# Reshaping a minibinder against ThiS

The binder covers a surface of ThiS that runs across its strands and onto neighboring loops and the C-terminal tail, mixing hydrophobic side chains with acidic ones. The target is thiamine biosynthesis protein ThiS from Metabacillus. The binder, an 86-residue miniprotein, meets it with an N-terminal loop, helix 1 and part of helix 3. All structures and binding outcomes here are computed, not measured.

Target sequence: MKIRLNGSTAELDPHIKTMEDLLAFYQLIHKTVMIEHNETILDKESYDSVILKDGDVLEMVHFVGGG

Starting binder: DNPIETDMSSPVARRRFYRLARKRAKMLLRKAIALARSGRVKKSEVADIREEVDALSAAPGSESNAKKLEELIRRIERVLEIAEAQ

Folding the sequences together gives this model.
């Protein structure tokens, strides 16, 4: 599956299916992130239910904790 | 290491952060407005939050303003968590 991630094409492993799977792949599960999926900003409660599809457009940023 | 930008380490990352943060703040504000209509959040608190969201949405995406916007988002999230727990 191919997606656009932060302006670049990314090929995802076949077993990555949900947004939560993608976060696990990048080791971001326990970090604060903001995700825009196809121009929609996601609520963090939806990550395990959002299904990734070929051609999806993602913008993702990771918060560095303020301390 | 992760290919996902970690925060505001570059001008591109800062612009992306600020753009997404404005969208998230507006989404959280809509939730706060809905909770105020149901009486779970004070209307005056929502008015204060809206004023801050508007101000930071119009501000330049500087590092200082990005930090203020992040702090505002965390504050709104805490207000929503408290209201939804009741």
């Amino acid at each position: 599956m191919k997606i656009r991630l932060n302006g670049s094409t990314a090929e995802l492993d076949p077993h990555i299916k949900t947004m939560e799977d993608l976060l696990a792949f990048y080791q971001l599960i326990h970090k604060t992130v903001m995700i825009e999926h196809n121009e929609t900003i996601l609520d963090k409660e939806s990550y395990d239910s959002v299904i990734l599809k070929d051609g999806d457009v993602l913008e993702m940023v990771h918060f560095v904790g303020g301390g | 290491d992760n290919p996902i930008e970690t925060d505001m380490s570059s001008p591109v990352a800062r612009r992306r952060f600020y753009r997404l943060a404005r969208k998230r703040a507006k989404m959280l504000l809509r939730k706060a407005i809905a909770l105020a209509r149901s009486g779970r959040v004070k209307k005056s608190e929502v008015a204060d939050i809206r004023e801050e969201v508007d101000a930071l949405s119009a501000a330049p995406g500087s590092e200082s303003n990005a930090k203020k916007l992040e702090e505002l988002i965390r504050r709104i999230e805490r207000v929503l968590e408290i209201a939804e727990a009741q």

Each step mutates the best binder so far, called the template, and is compared with it. Mutations are always in the binder, and ThiS residues are marked as the target's.

## 1. N2W + P3G + R16Y

N2 and P3, in the loop, rest against target Y26, and N2 hydrogen-bonds to its backbone. R16, on helix 1, hydrogen-bonds to target N6, touches V61 and forms a salt bridge with E59.

The calculation disfavors this combination. W2 stays on target Y26 without the hydrogen bond, and G3 makes only fleeting contact. Y16 lies against arginine's former partners but loses the polar bonds, a likely cost.

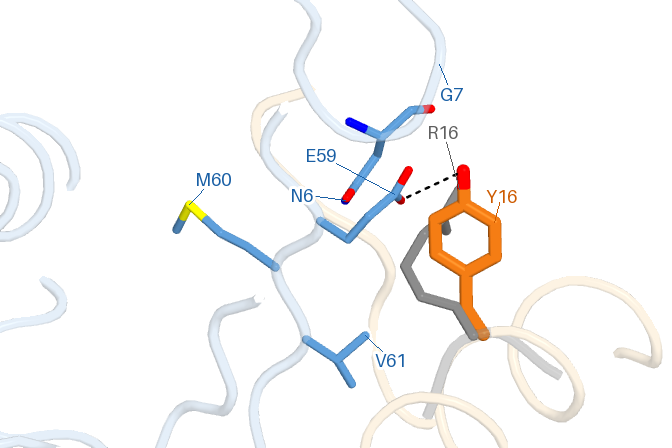
R16Y near target N6, E59 and V61, with the old side chain gray, the new one orange and target residues blue. Dashes in these pictures mark polar contacts in a single prediction; only those that persist from model to model count as bonds in the text.

## 2. R19Q + A21I + R24T

On helix 1, R19 forms salt bridges with target E36 and E59. A21 and R24 touch target M34, with R24 also near the like-charged target K44.

The prediction is essentially unchanged, and the template stays. Q19 has no steady partner, I21 extends to target F63, and T24 keeps M34. Extra hydrophobic contact and relief from repulsion may offset the lost salt bridges.

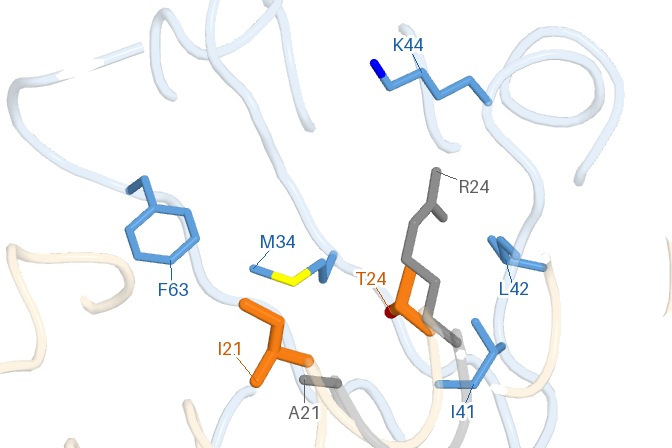
R24T and A21I beside target M34, K44 and F63.

## 3. I4V + R19L + K31E

I4 nestles among target L5, Y26, L28, M60 and V61. R19 pairs with target E36 and E59, and K31 with target D43.

This variant comes out behind. V4 no longer reaches target L5 or Y26, L19 finds no lasting contact, and E31 sets a negative charge beside target D43. Removing attraction while adding repulsion plausibly hurts on this acidic surface.

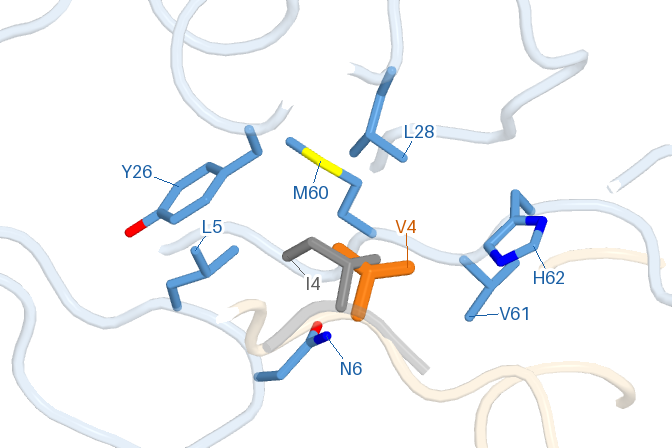
I4V among target L5, Y26, L28, M60 and V61.

## 4. K23Q + E70R + E81K

K23 lies against target I41 and forms a salt bridge with E36. On helix 3, E70 touches target F63, while E81 has no steady partner.

The template stays ahead in the prediction. R70 keeps target F63 and adds a hydrogen bond to the V64 backbone, and K81 remains unengaged. Q23 trades the salt bridge for a neutral hydrogen bond, which may suit a glutamate partner less well.

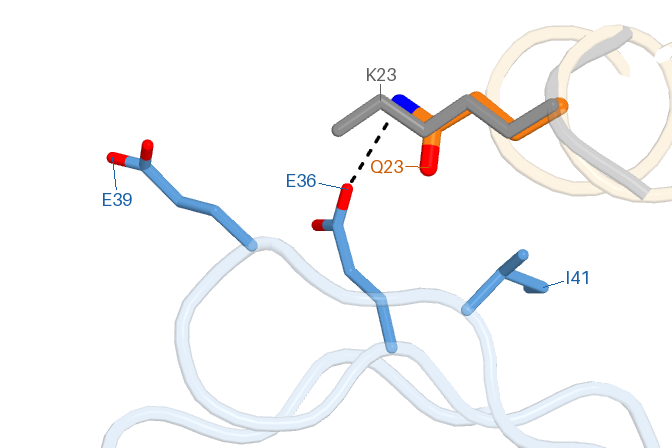
K23Q with target E36, E39 and I41.

## 5. R16N + F17L + R19N

R16 engages target N6, E59 and V61, F17 sits against target M34 and F63, and R19 bridges target E36 and E59.

The trio is disfavored. N16 only grazes target E59, N19 has no steady contact, and L17 exchanges target M34 for V61. Asparagine is probably too short, as well as uncharged, to replace these arginines.

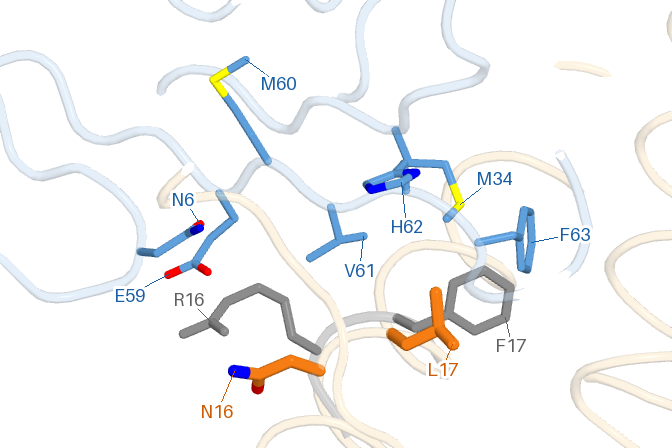
R16N and F17L near target N6, M34, E59, V61 and F63.

## 6. E5A + E70S + I73R

E5 brushes target H62. On helix 3, E70 rests on target F63 and I73 only skims target M34.

The calculation finds little difference, so the template is kept. A5 remains marginal, while S70 and R73 hydrogen-bond to the backbone of target G67. Bonds to a presumably flexible glycine tail may merely make up for the lost F63 contact.

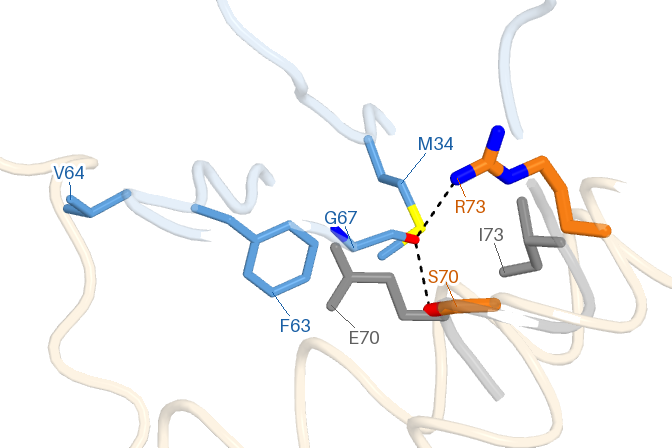
E70S and I73R with target M34, F63, V64 and G67.

## 7. R19W + I73A

R19 supplies positive charge to target E36 and E59, and I73 has only a glancing contact with target M34.

This pair falls far behind. The complex cannot be modelled with confidence, so no contacts explain the result. A bulky ring may fit poorly beside the glutamates, or alanine may weaken the binder's own packing.

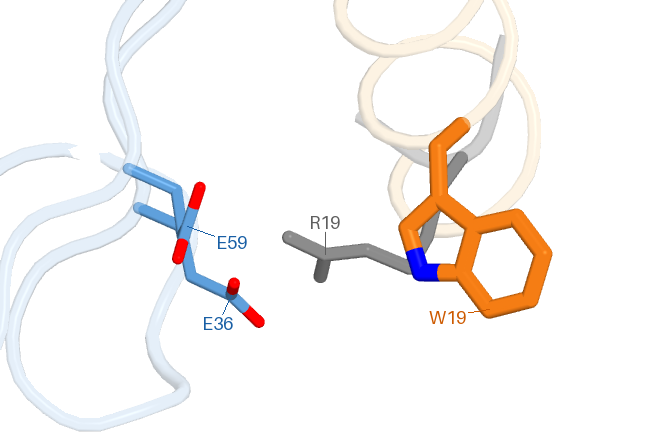
R19W beside target E36 and E59.

## 8. P3K + R16W + M27V

P3 leans on target Y26, R16 links target N6, E59 and V61, and M27 spans target I41 and D43.

The calculation strongly disfavors these mutations. K3 leaves target Y26, though its backbone hydrogen-bonds to N6. W16 retains only a touch on target N6, and V27 reaches only I41. Losses spread along the interface probably add up.

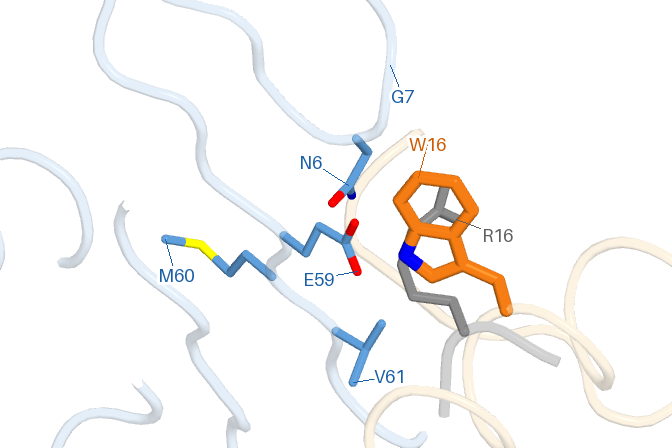
R16W near target N6, E59 and V61.

## 9. D1N + R24Y

D1 has no steady target contact. R24 touches target M34 but carries its positive charge close to target K44.

The pair comes out ahead and becomes the template. N1 stays unengaged, while Y24 covers target M34 and I41. Binder I73 and R74 now meet target F63, although N2 loses its hold on Y26. A neutral ring likely helps by covering hydrophobic surface without repulsion, but its effect is not separated from that of D1N.

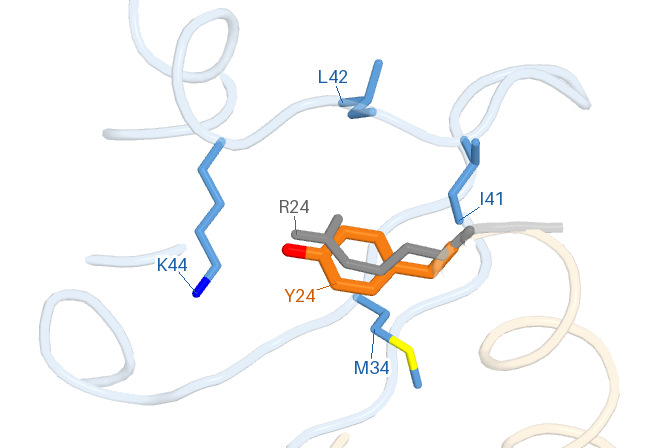
R24Y with target M34, I41 and K44.

## 10. R16P + M27W + K31P

All lie in helix 1. R16 engages target N6, E59 and V61, M27 contacts target I41 and D43, and K31 pairs with D43.

The prediction puts this variant far behind. W27 adds target L42, but neither proline holds a steady contact. Besides removing salt bridges, proline lacks the backbone NH that helical hydrogen bonding needs, so it may distort the helix.

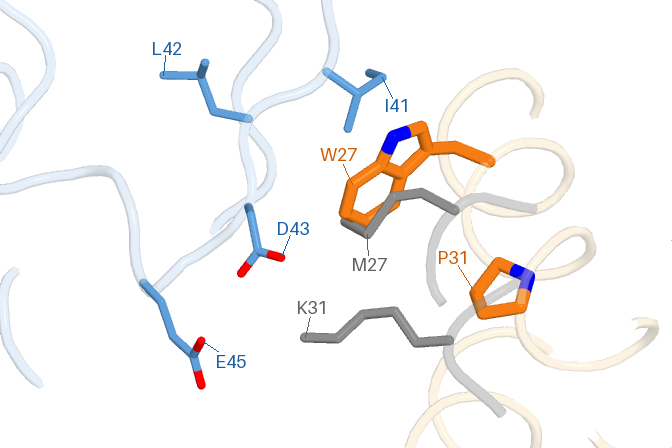
M27W and K31P near target I41, L42, D43 and E45.

## 11. R19Q + K23E

R19 pairs with target E36 and E59. K23 also pairs with target E36, hydrogen-bonds to the E39 backbone and touches I41.

The calculation favors the template. Q19 disengages, and E23 keeps only target I41. Since R19Q was tolerated alongside other mutations in step 2, the likelier problem is the charge reversal at 23, or leaving target E36 without a positive partner.

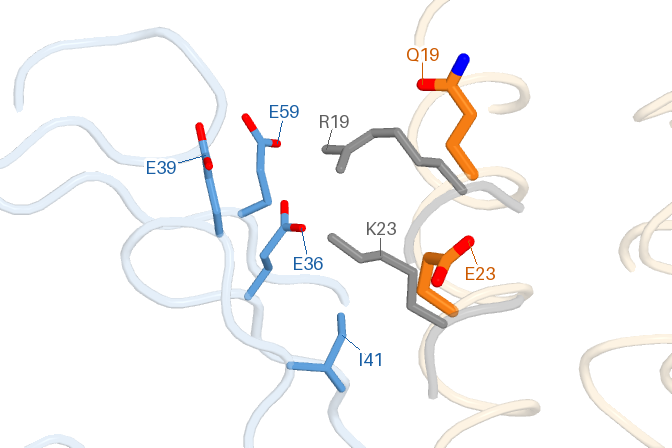
K23E and R19Q facing target E36, E39, I41 and E59.

## 12. F17L + L20A + R74E

F17 covers target M34, V61 and F63. L20 sits centrally against target M34, E59, M60 and V61, and R74 touches target F63.

This set comes out behind. L17 loses target M34, A20 scarcely reaches the surface, and E74 leaves target F63. The smaller side chains probably leave the hydrophobic center underfilled.

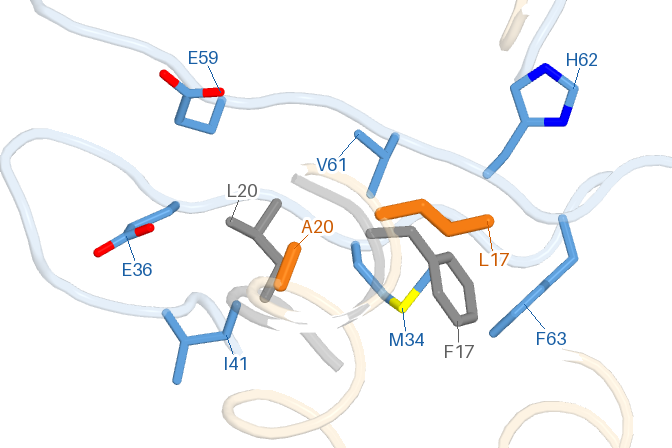
L20A and F17L over target M34, I41, V61 and F63.

## 13. N2P + M27L + K67L

N2 now only grazes target Y26. M27 lies against target I41 and D43, and K67, on helix 3, has no steady partner.

The calculation favors this combination, and all of it is carried forward. P2 settles against target Y26 and L28, L27 preserves methionine's contacts, and L67 stays off the interface. Proline may stiffen the loop while adding hydrophobic contact, though no mutation can be credited alone.

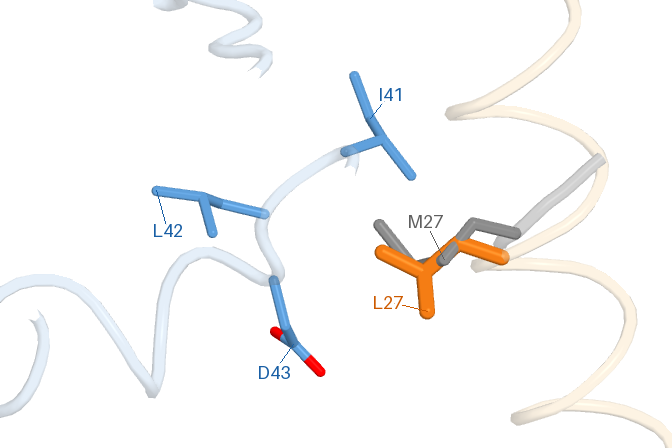
M27L beside target I41, L42 and D43.

## 14. I4L + L27V

I4 contacts target L28, M60, V61 and H62, while L27 spans target I41 and D43.

These conservative swaps are disfavored. L4 gains target L5 and a backbone hydrogen bond to H62 but loses V61, and binder P2 slips off target Y26 and L28. V27 misses target D43, as in step 8. A shifted loop and valine's shorter reach could each contribute.

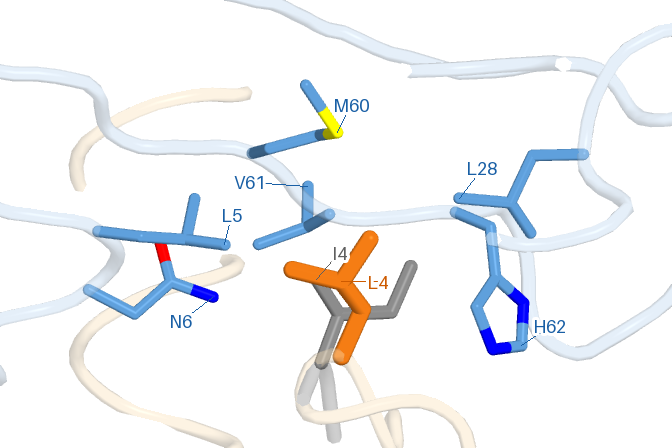
I4L among target L5, L28, M60, V61 and H62.

## 15. N1D + Y24I

N1 lightly brushes target Y26, and Y24 covers target M34 and I41.

The variant lands far behind in the prediction. D1 has no steady contact, yet I24 keeps tyrosine's partners. Binder P2, L20 and K23 lose their contacts with target L28, I41 and E39, respectively. The ring may help seat helix 1, but the contacts do not fully explain so large a drop.

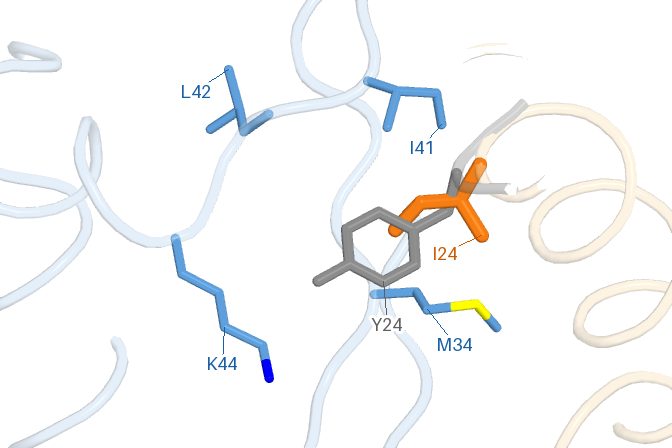
Y24I with target M34, I41 and K44.

## 16. F17Y + L20E + L27F

F17 covers target M34, V61 and F63. L20 touches target E36, I41, E59, M60 and V61, and L27 meets target I41 and D43.

The result trails the template in the calculation. Y17 and F27 keep their predecessors' partners, but E20 puts a negative charge near target E36 and E59, the most evident liability. The binder's N-terminus also moves from target Y26 and L28 toward S8, A10 and E11.

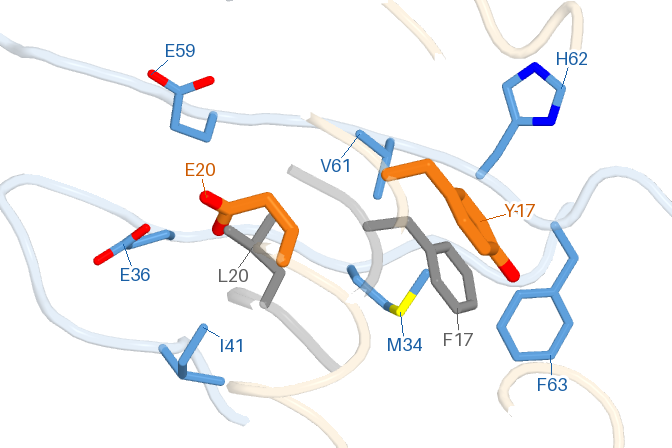
L20E and F17Y near target M34, E36, E59, V61 and F63.

## 17. I4V + E70Q

I4 lies against target L28, M60, V61 and H62. E70 touches target F63 and hydrogen-bonds to the backbone of V64 and G65.

This pair comes out ahead and becomes the template. V4 only skims target H62, but binder P3 takes over L28 and M60. Q70 keeps target F63 and the V64 hydrogen bond, and now also rests against V64. A neutral amide may suit this nonpolar spot better than a carboxylate. I4V was part of a disfavored set in step 3, so its own value is uncertain.

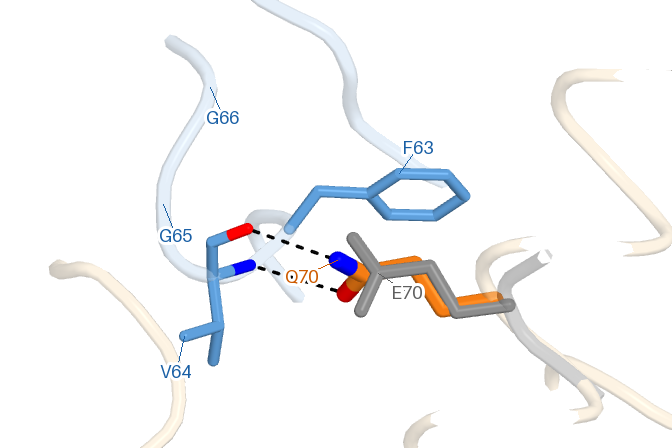
E70Q beside target F63, V64 and G65.

## 18. P3N + L20Y

P3 fits against target Y26, L28 and M60. L20 contacts target M34, E36, I41, E59 and V61.

The calculation disfavors the pair by a wide margin. N3 retains only target L28, Y20 loses target M34 and I41, and binder T6 loses its backbone pairing with target H62. A polar loop residue and an oversized central ring probably disturb separate hydrophobic patches.

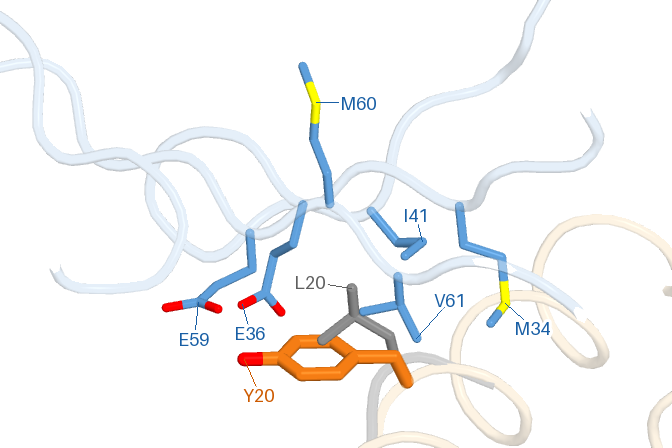
L20Y among target M34, E36, I41, E59 and V61.

## The resulting design

The best design is the template from step 17, carrying D1N + N2P + I4V + R24Y + M27L + K67L + E70Q. It comes out far ahead of the start in predicted binding, with a confidently modelled interface.

Final binder: NPPVETDMSSPVARRRFYRLARKYAKLLLRKAIALARSGRVKKSEVADIREEVDALSAAPGSESNALKLQELIRRIERVLEIAEAQ

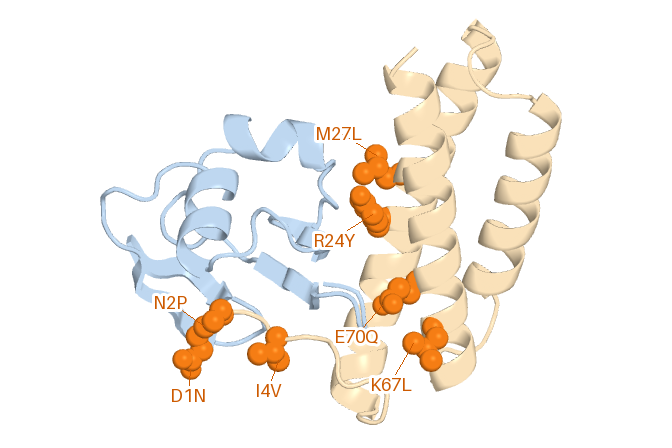
The final complex, with the target pale blue, the binder pale orange and side chains that differ from the start as orange spheres.

## What ThiS wants from a binder

The predictions favor a hydrophobic face on helix 1, with F17, L20, Y24 and L27 covering target M34, I41, V61 and F63. Leucine appears the right size at 20, an aromatic ring suits 24, and 27 seems to need more reach than valine offers.

Around this face, they favor long, positive side chains: R16 for target E59 and N6, K23 for target E36, and K31 for target D43 and E45. R19 also pairs with target E36, though it seems more replaceable.

At the edges, the favored design sets P2 and P3 against the patch around target Y26, pairs the T6 backbone with target H62, and places neutral Q70 by target F63 and V64.

The predictions argue against acidic residues at binder positions 20, 23 and 31, prolines within helix 1, replacing R16 or P3, and shrinking or greatly enlarging L20. Because the mutations came in groups, each preference is an inference from combinations.